# Side-chain changes in a minibinder against a D-alanyl-D-alanine dipeptidase

The site on this D-alanyl-D-alanine dipeptidase from Alteromonadales posed a problem of mixed chemistry. Formed largely by loops, it placed proline, methionine and aromatic surfaces beside exposed backbone groups and charges of both signs. A binder had to cover the nonpolar parts while replacing the water around the polar ones. Every structure and binding outcome below was computed, and none came from experiment.

Target sequence: MKNCINIAFVLSFTMSFYCDANQSIPNDFVTINTFIPEALFDIKYHSKDNFVGEVIDGYNADKCILHKAAANALMSAYRQARDAKLNLKIFDCYRPQRAVNHFIRWVNDLNNTATKHNYYPNLAKNSLLGPYIAAKSGHSRGSTLDLTLVKKVNGQWQELDMGSAFDLFDPLSNTENSNISELQRKNRLLLKKIMIEAGFLDYDMEWWHFTLKNQAYPNHYFDFEVL

Starting binder, 93 residues: MTADELMEEFLDRLAQATSPEEADRLAEAAAERLERSDLMYLMFRVAAEAAERSGSPSIAAKQARFVEEMRRFSGKEDIAALRKAFLRFLGSL

Predicted structure:
């Protein structure tokens, strides 16, 4: 007589182990869309308007998610922008590790150059790995975001001229690049000032990129979905 | 000579350096002539080329660790710290 363990019980147990790969959204993370509802959101990786040219793995909603400490700091930056008659436009926040893995697959697919003209016109695709694309991203720790400033022109929010678009992978996107105009430099330094005074640190190579100085999870890379 | 042309010159010389001491002298010379962000870009490019040329998973892992460290530097970190991190990577090859 075969000792048959209940196959349904065994399959349920094994499915539970395999399904446990997805992380729940931690209760100390905040959806900025509801916390700062008057900010603008253009979550590029939930659209085809990005350097990969498709919706990125793990982006299932047009949402900015941050750890609550970064959310509170961002509220301070938001108030300072509003006092200057500006607003924030947010391009990315928490980025799931699966999204970063999607970028790695893309950068290693050297034959796919469809977005070169708009995102890396002056660089070989394999040179993006390191300065612009990495196997681990600070965004996956929950305290990093990418943003710009907007001003109201004829009743419409319009981005300040920063001298390069979000995700232009080029030395031109270095915050203090010597080839940008004085107006573009002023606008980049205004964003930097607002974010630094709110408790963020800049990244020299990307004028849009800021990380909270005192991160709650400085060494943990999350992989829960943006919902 | 433009900053871009100067940066490519240092990239070529650093990629061909035969000792940590030669790499340190070249990194110092680059730091005297390049803005901080261009120096960071140079260091990323050299590390990526070293990892690619080696074909080694171990070197690729060290390059990834270096990239993670470099991406944590902010505008308040001094050039000496950047050079020290870069030379630590080169010494581990």
């Amino acid at each position: 007589m075969k000792n048959c363990i209940n196959i349904a019980f065994v399959l349920s147990f094994t499915m539970s182990f395999y399904c446990d790969a997805n992380q729940s959204i931690p209760n100390d993370f905040v959806t900025i869309n509801t916390f700062i509802p008057e900010a603008l959101f253009d979550i590029k990786y939930h659209s085809k308007d990005n350097f990969v040219g498709e919706v990125i793995d793990g982006y299932n909603a047009d949402k900015c998610i941050l750890h609550k400490a970064a959310a509170n700091a961002l509220m301070s930056a938001y108030r300072q922008a509003r006092d200057a008659k500006l607003n924030l436009k947010i391009f990315d926040c928490y980025r799931p590790q699966r999204a970063v893995n999607h970028f790695i697959r893309w950068v290693n697919d050297l034959n796919n150059t469809a977005t070169k003209h708009n995102y890396y016109p002056n660089l070989a695709k394999n040179s993006l790995l390191g300065p612009y694309i990495a196997a681990k991203s600070g965004h996956s720790r929950g305290s990093t975001l990418d943003l710009t400033l907007v001003k109201k022109v004829n009743g419409q929010w319009q981005e300040l001229d920063m001298g390069s678009a979000f995700d232009l992978f080029d030395p031109l996107s270095n915050t203090e690049n010597s080839n940008i105009s004085e107006l573009q430099r002023k606008n980049r330094l205004l964003l930097k000032k607002i974010m630094i005074e709110a408790g963020f640190l800049d990244y020299d190579m990307e004028w849009w990129h800021f990380t909270l100085k005192n991160q709650a999870y400085p060494n943990h890379y999350f992989d829960f979905e943006v919902l | 000579m433009t900053a871009d042309e100067l940066m490519e010159e240092f990239l070529d010389r650093l990629a061909q350096a035969t000792s940590p001491e030669e790499a340190d002298r070249l990194a110092e010379a680059a730091a005297e002539r390049l803005e901080r962000s261009d120096l960071m870009y140079l260091m990323f490019r050299v590390a990526a080329e070293a990892a690619e040329r080696s074909g080694s998973p171990s070197i690729a892992a060290k390059q990834a660790r270096f990239v993670e460290e470099m991406r944590r530097f902010s505008g308040k970190e001094d050039i000496a710290a950047l050079r020290k991190a870069f030379l630590r990577f080169l010494g581990s090859l």

The binder met the target through its third and fourth helices and the loop that followed them. Each step changed the best design so far, called the template, and was compared with it.

## 1. Positions 45 and 72

The changes were R to N at position 45 and R to P at position 72. Binder R45 had grazed target S127, while R72 had hydrogen-bonded to target Y221 and the P218 backbone, close to the like-charged R141. The predicted effect on binding was strongly unfavorable. No reliable binding arrangement emerged. Proline cannot supply arginine's hydrogen bonds and may have distorted the fourth helix, although either change could have contributed.

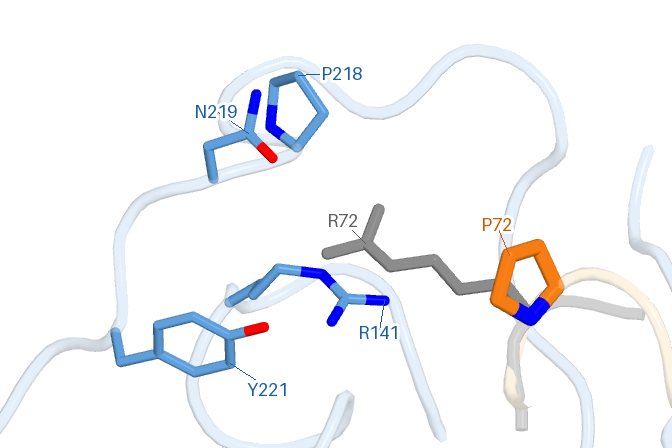
R to P at position 72, overlaid on the template's pose near target R141, P218, N219 and Y221, with the old side chain gray, the new one orange and target residues blue. In every panel, a dashed line is a polar contact in that particular model; the discussion ignores those that don't recur across predictions.

## 2. Positions 45 and 63

This step combined R to K at position 45 with Q to D at position 63. Both old residues had made marginal contact, R45 with target S127 and Q63 with target L129 and G130. Binding was expected to decrease sharply relative to the template. The variant could not be placed confidently on the target, a result that such light contacts did not explain.

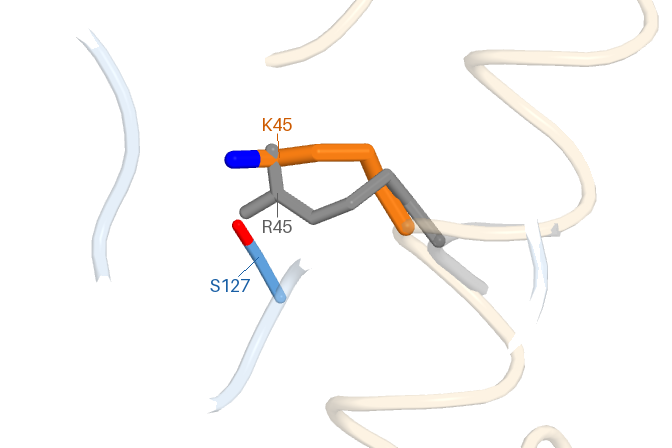
R to K at position 45, overlaid on the template's pose beside target S127.

## 3. Positions 36 and 67

The changes were R to Y at position 36 and V to N at position 67. Binder R36 had formed a salt bridge with target D204, and V67 had rested against target G130. Predicted affinity weakened greatly. Again the binder's position was uncertain. Removing a charge pair and making a nonpolar contact polar were both plausible causes.

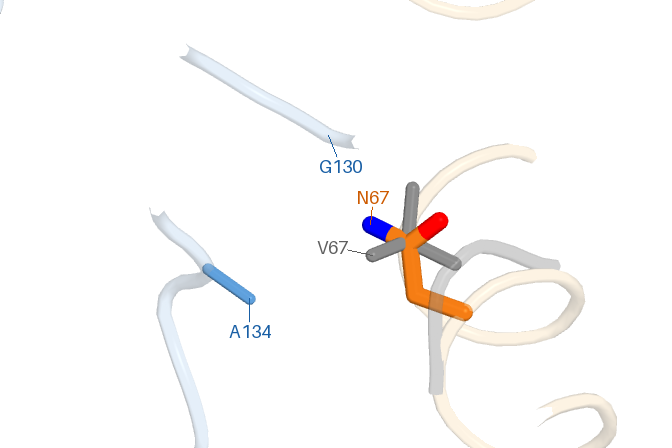
V to N at position 67, overlaid on the template's pose near target G130 and A134.

## 4. Positions 4 and 36

Here D to Q at position 4 accompanied R to K at position 36. Binder D4, in the first helix, had no persistent target contact, whereas R36 lay against target D204 in a salt bridge. Modelled binding improved greatly, and the variant became the template. K36 kept the same interactions, Q4 stayed clear of the target, and binder K76 came near the like-charged target K213. These contacts did not account for the gain, and neither change could be credited alone.

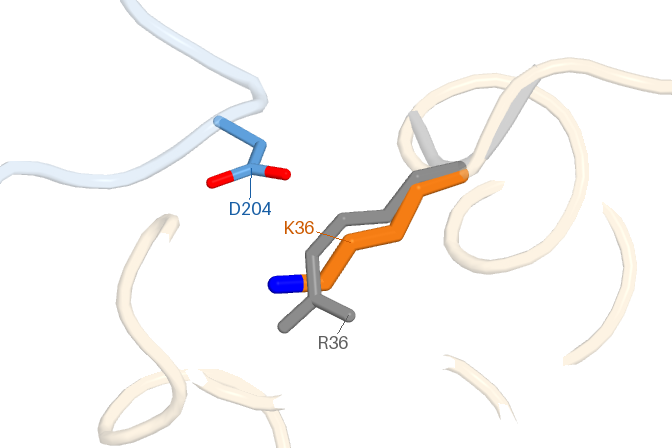
R to K at position 36, with target D204.

## 5. Position 41

The single change was Y to V at position 41, in the third helix, where the ring had lain against target P131 and M205. The binding prediction was a large loss. V41 reached only M205. The short, branched side chain was probably unable to span the surface that the ring had covered.

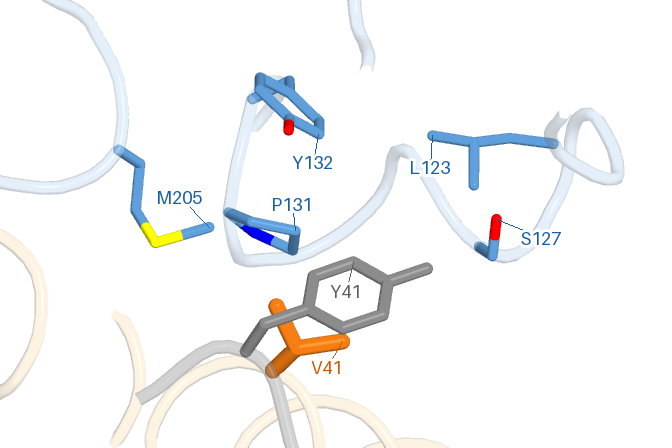
Y to V at position 41, with target L123, S127, P131, Y132 and M205.

## 6. Positions 72 and 73

The changes were R to L at position 72 and F to L at position 73. Binder R72 had hydrogen-bonded to target P218 and Y221, and F73 had brushed target D202 and Y203. Computed binding worsened markedly. L72 only skimmed target R141 and Q215, and L73 made no lasting contact. Backbone hydrogen bonds from binder G75 to target D202 and D204 disappeared, as did the bond from binder R71 to target G130. New packing along the third helix apparently could not replace these polar anchors.

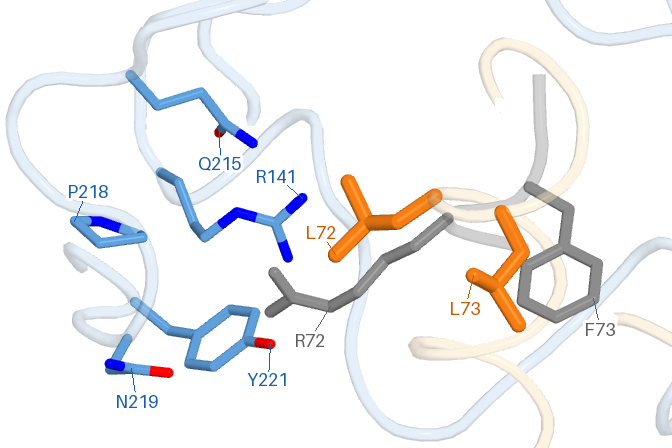
R to L at position 72 and F to L at position 73, with target R141, Q215, P218, N219 and Y221.

## 7. Position 68

The change was E to D at position 68, in the fourth helix. In the current template, the glutamate made only glancing contact with target Y221. The predicted effect was favorable, and the change was carried forward. D68 formed a salt bridge with target R141 and a hydrogen bond to Y221. The shorter side chain seemed to position its carboxylate better, and it may also have eased repulsion between target R141 and binder R72.

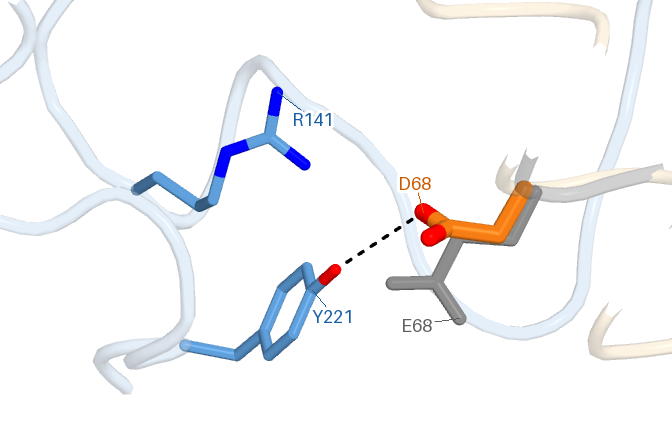
E to D at position 68, with target R141 and Y221.

## 8. Positions 41 and 71

This step paired Y to H at position 41 with R to K at position 71. Binder Y41 now hydrogen-bonded to target S127 besides covering P131 and M205. Binder R71 bonded to the target backbone at G130 and P131 and leaned against Y203. Binding was expected to fall far below the template's. H41 retained only M205 and K71 only Y203, and the bonds from binder R72 to target Y221 and from binder G75 to the target were lost. Both changes probably loosened the hold on the P131 loop.

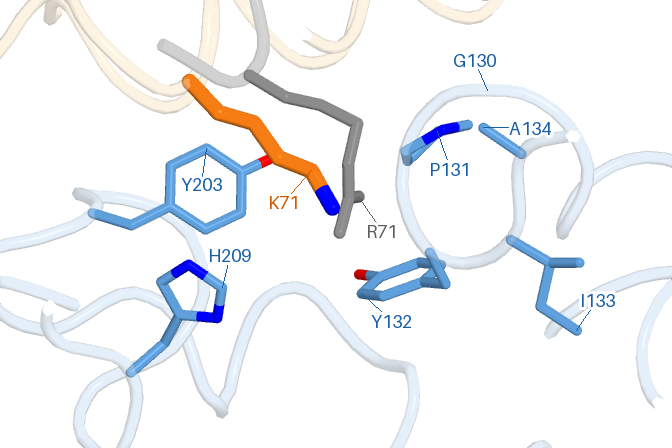
R to K at position 71, with target G130, P131, Y132, A134 and Y203.

## 9. Positions 45 and 72

The changes were R to H at position 45 and R to H at position 72. Binder R45 had rested on target S127, and R72 had bonded to target P218 and Y221. Modelled affinity weakened substantially. The prediction gave no dependable placement. Histidine is shorter than arginine and mostly uncharged, so reach or charge may have been missed at either position.

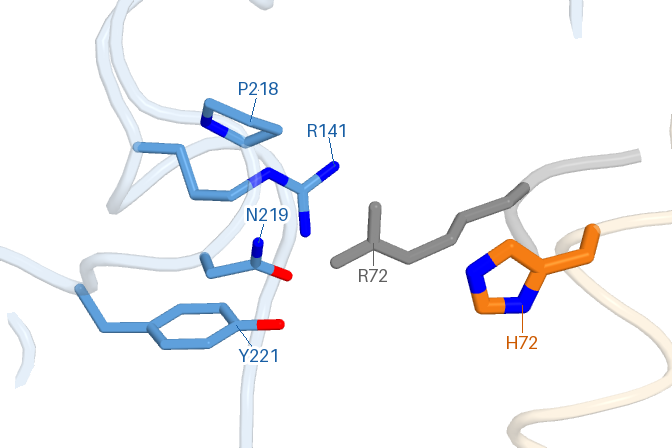
R to H at position 72, with target R141, P218, N219 and Y221.

## 10. Positions 36 and 45

Here K to R at position 36 accompanied R to L at position 45. Binder K36 had lain against target D204 in a salt bridge, and R45 had contacted target S127. Predicted binding deteriorated greatly. R36 kept the salt bridge, but L45 had no stable contact, the binder shifted, and its F44 left target M205. The loss could have reflected undoing part of step 4, removing R45, or both.

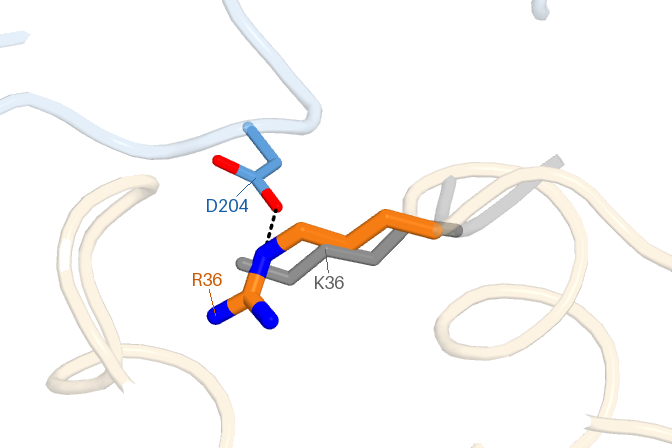
K to R at position 36, with target D204.

## 11. Positions 44 and 71

The changes were F to M at position 44 and R to H at position 71. Binder F44 had covered target G130, P131 and M205, while R71 bonded to the target backbone at G130 and P131 and touched Y203. The binding prediction was a gain, and both changes entered the template. M44 kept the same partners, and H71 preserved the backbone bonds while leaving Y203. Binder D38 gained a hydrogen bond to target N174, and binder M40 and Y41 reached target Y203 and Y132, respectively. A flexible methionine and a compact histidine may together have let the third helix settle more closely.

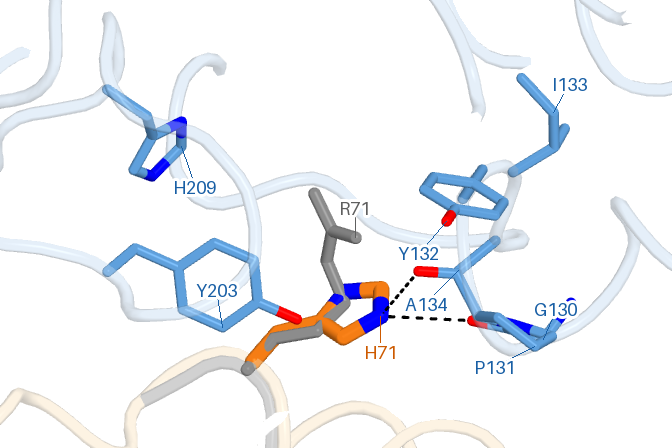
R to H at position 71, with target G130, P131, Y132, A134 and Y203.

## 12. Positions 40 and 72

This step combined M to R at position 40 with R to K at position 72. Binder M40 had rested against target Y203, and R72 had bonded to target P218 and Y221. Computed binding worsened considerably. R40 contacted target Y203 and M205 and formed a salt bridge with D204, but binder K36 lost its own. K72 exchanged arginine's hydrogen bonds for one to target N219 and pressed against the like-charged R141. The new salt bridge thus seemed merely to displace an existing one, while the lysine sat less comfortably.

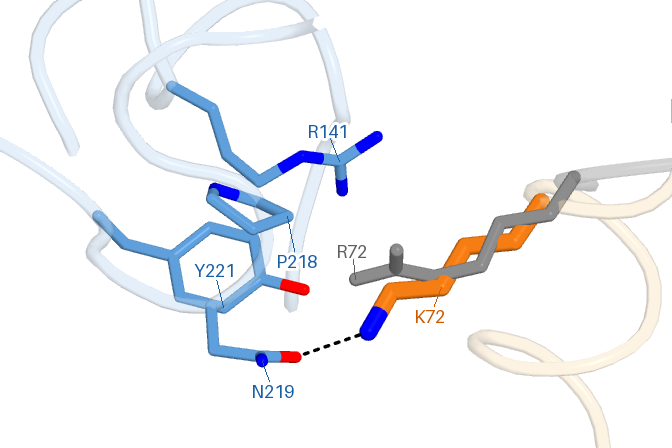
R to K at position 72, with target R141, P218, N219 and Y221.

## 13. Position 71

The change was H to K at position 71, where histidine had bonded to the target backbone at G130 and P131. The predicted effect was unfavorable. K71 lay against target Y203 without those bonds, as in step 8, and binder D38, Y41 and G75 also lost hydrogen bonds. Since both arginine and histidine had engaged this backbone, hydrogen-bond geometry appeared to matter more than positive charge.

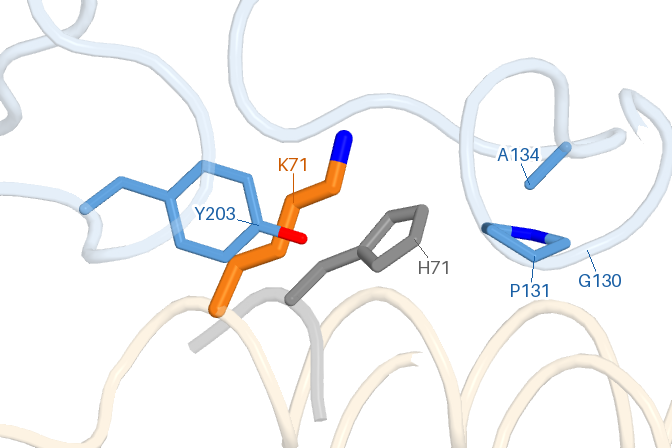
H to K at position 71, with target G130, P131, A134 and Y203.

## 14. Positions 45 and 72

The changes were R to E at position 45 and R to K at position 72. Binder R45 now contacted target S127 and P131, and R72 still bonded to target P218 and Y221. Binding was expected to decrease steeply. No trustworthy complex was obtained. Because K72 had allowed a defined arrangement in step 12, the charge reversal at position 45 was a likely contributor, though it was not tested alone.

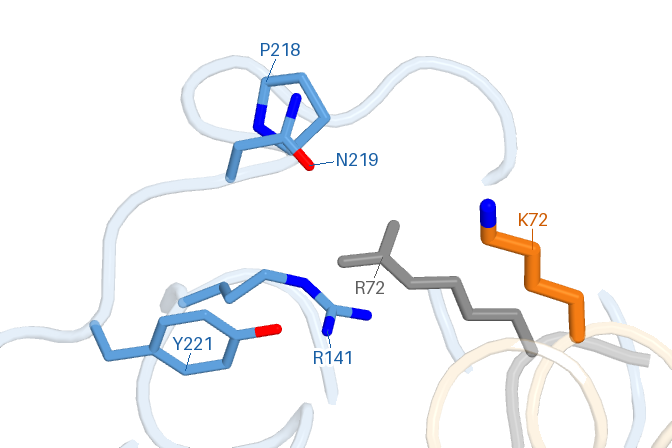
R to K at position 72, overlaid on the template's pose near target R141, P218, N219 and Y221.

## 15. Position 75

The change was G to A at position 75, in the loop after the fourth helix. The glycine's backbone had hydrogen-bonded to target D202 and D204. Predicted affinity weakened sharply. A75 touched target L201 but made neither bond, and binder Y41 lost its bond to target S127. The added methyl group probably prevented the close approach or backbone conformation that glycine allowed.

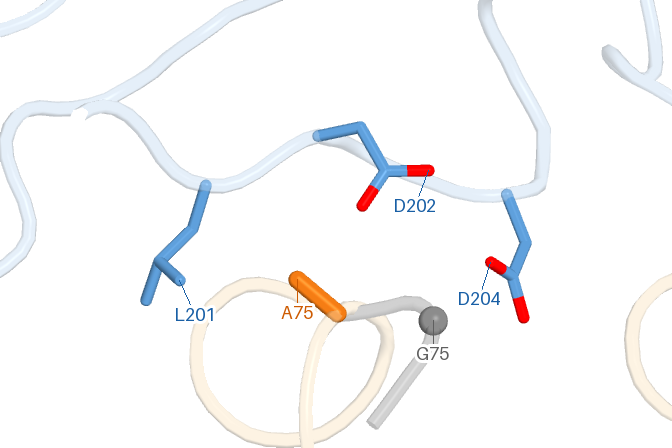
G to A at position 75, with target L201, D202 and D204.

## 16. Positions 41 and 73

Here Y to G at position 41 accompanied F to R at position 73. Binder Y41 had bonded to target S127 and covered P131, Y132 and M205, whereas F73 had grazed target D202 and Y203. Modelled binding deteriorated severely. The binder adopted a different pose, with G41 faintly contacting target V30, T31, T34 and F35, and R73 making no consistent contact. Removal of the tyrosine ring was a plausible cause, given step 5, although the second change may have contributed.

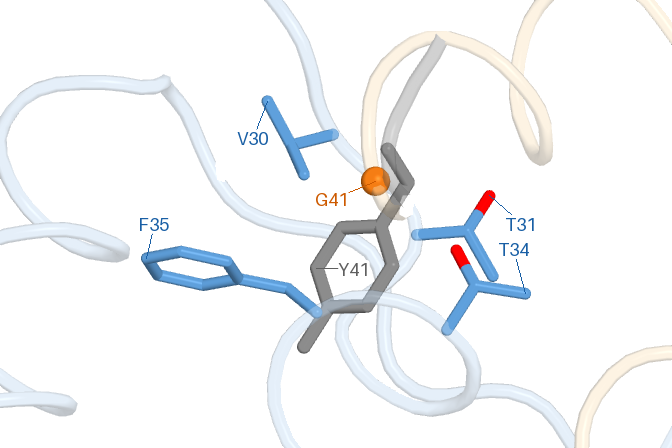
Y to G at position 41, with the old binder overlaid on the new pose near target V30, T31, T34 and F35.

## 17. Positions 41 and 72

The changes were Y to F at position 41 and R to Q at position 72. Binder Y41 had combined ring packing with a bond to target S127, and R72 had bonded to target P218 and Y221. The binding prediction was a loss. F41 still covered target P131, Y132 and M205 but lacked the hydroxyl for S127, and Q72 only brushed target R141 and Q215. Binder D38 and H71 lost their hydrogen bonds, while R45 gained bonds to the target backbone at N126 and L129. The retained ring may explain why the loss was smaller than with other replacements of Y41.

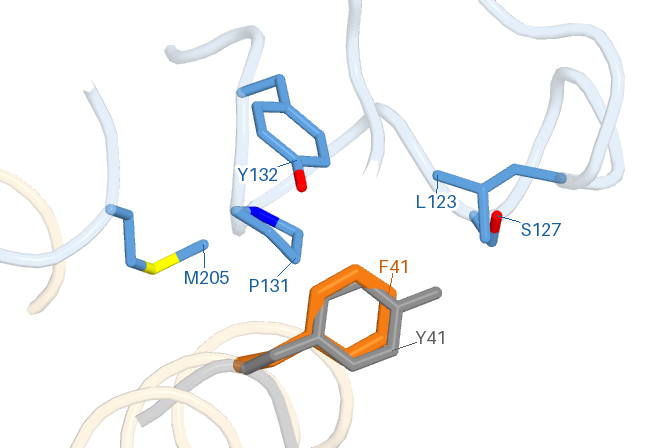
Y to F at position 41, with target L123, S127, P131, Y132 and M205.

## 18. Position 70

The change was M to S at position 70, where methionine had only lightly touched target Y203. Computed binding worsened greatly. S70 had no regular target contact. Binder A64 and V67 gained packing around target A134 to K136, but the bonds from binder D38, Y41 and H71 to target N174, S127 and G130, respectively, were lost. The methionine may have supported the binder's own helix packing, since its direct contact seemed too slight to explain the result.

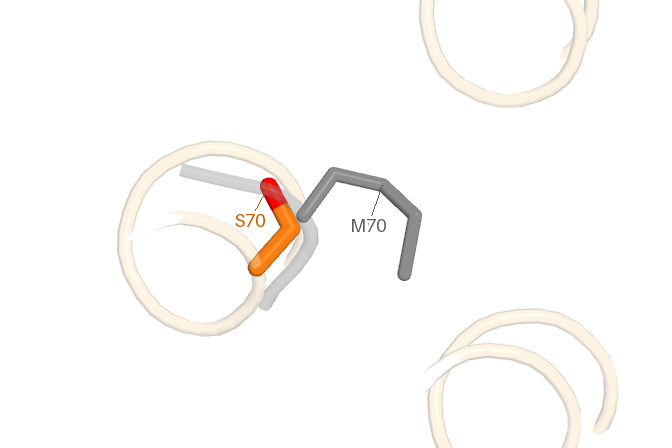
M to S at position 70, with no target residue close enough to be drawn.

## What the target wanted from a binder

The best design was the template from step 11. It carried D to Q at position 4, R to K at position 36, F to M at position 44, E to D at position 68 and R to H at position 71. It was predicted to bind far better than the starting design, with a confidently modelled interface.

Final binder: MTAQELMEEFLDRLAQATSPEEADRLAEAAAERLEKSDLMYLMMRVAAEAAERSGSPSIAAKQARFVDEMHRFSGKEDIAALRKAFLRFLGSL

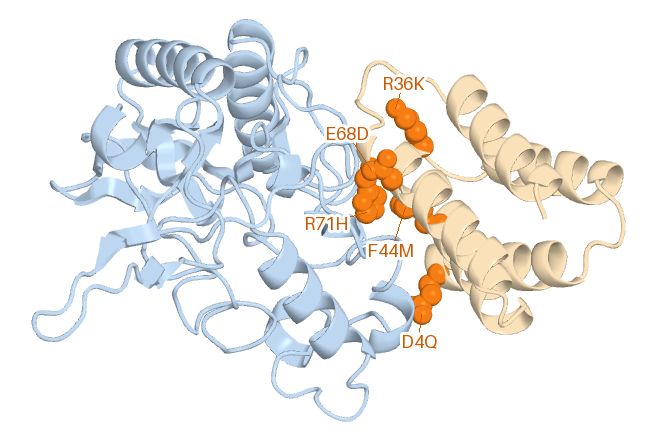
The final complex, with the target pale blue, the binder pale orange and side chains that differ from the start as orange spheres.

On the binder's third helix, the predictions favored tyrosine at position 41, with its ring over target P131, Y132 and M205 and its hydroxyl toward S127. Methionines at positions 40 and 44 completed this nonpolar patch, beside a lysine at position 36 paired with target D204. On the fourth helix, they favored aspartate at position 68 for target R141 and Y221, and a donor at position 71, histidine in the best design, that reached the target backbone at G130 and P131. Glycine at position 75 let the binder's backbone meet target D202 and D204.

The predictions also favored keeping binder R45 and R72, since every variant lacking either fared worse, although neither was changed alone. They disfavored smaller side chains at position 41, lysine at position 71, even a methyl group at position 75, and shortening the lightly contacting M70 to serine. New contacts were generally a poor exchange for established hydrogen bonds.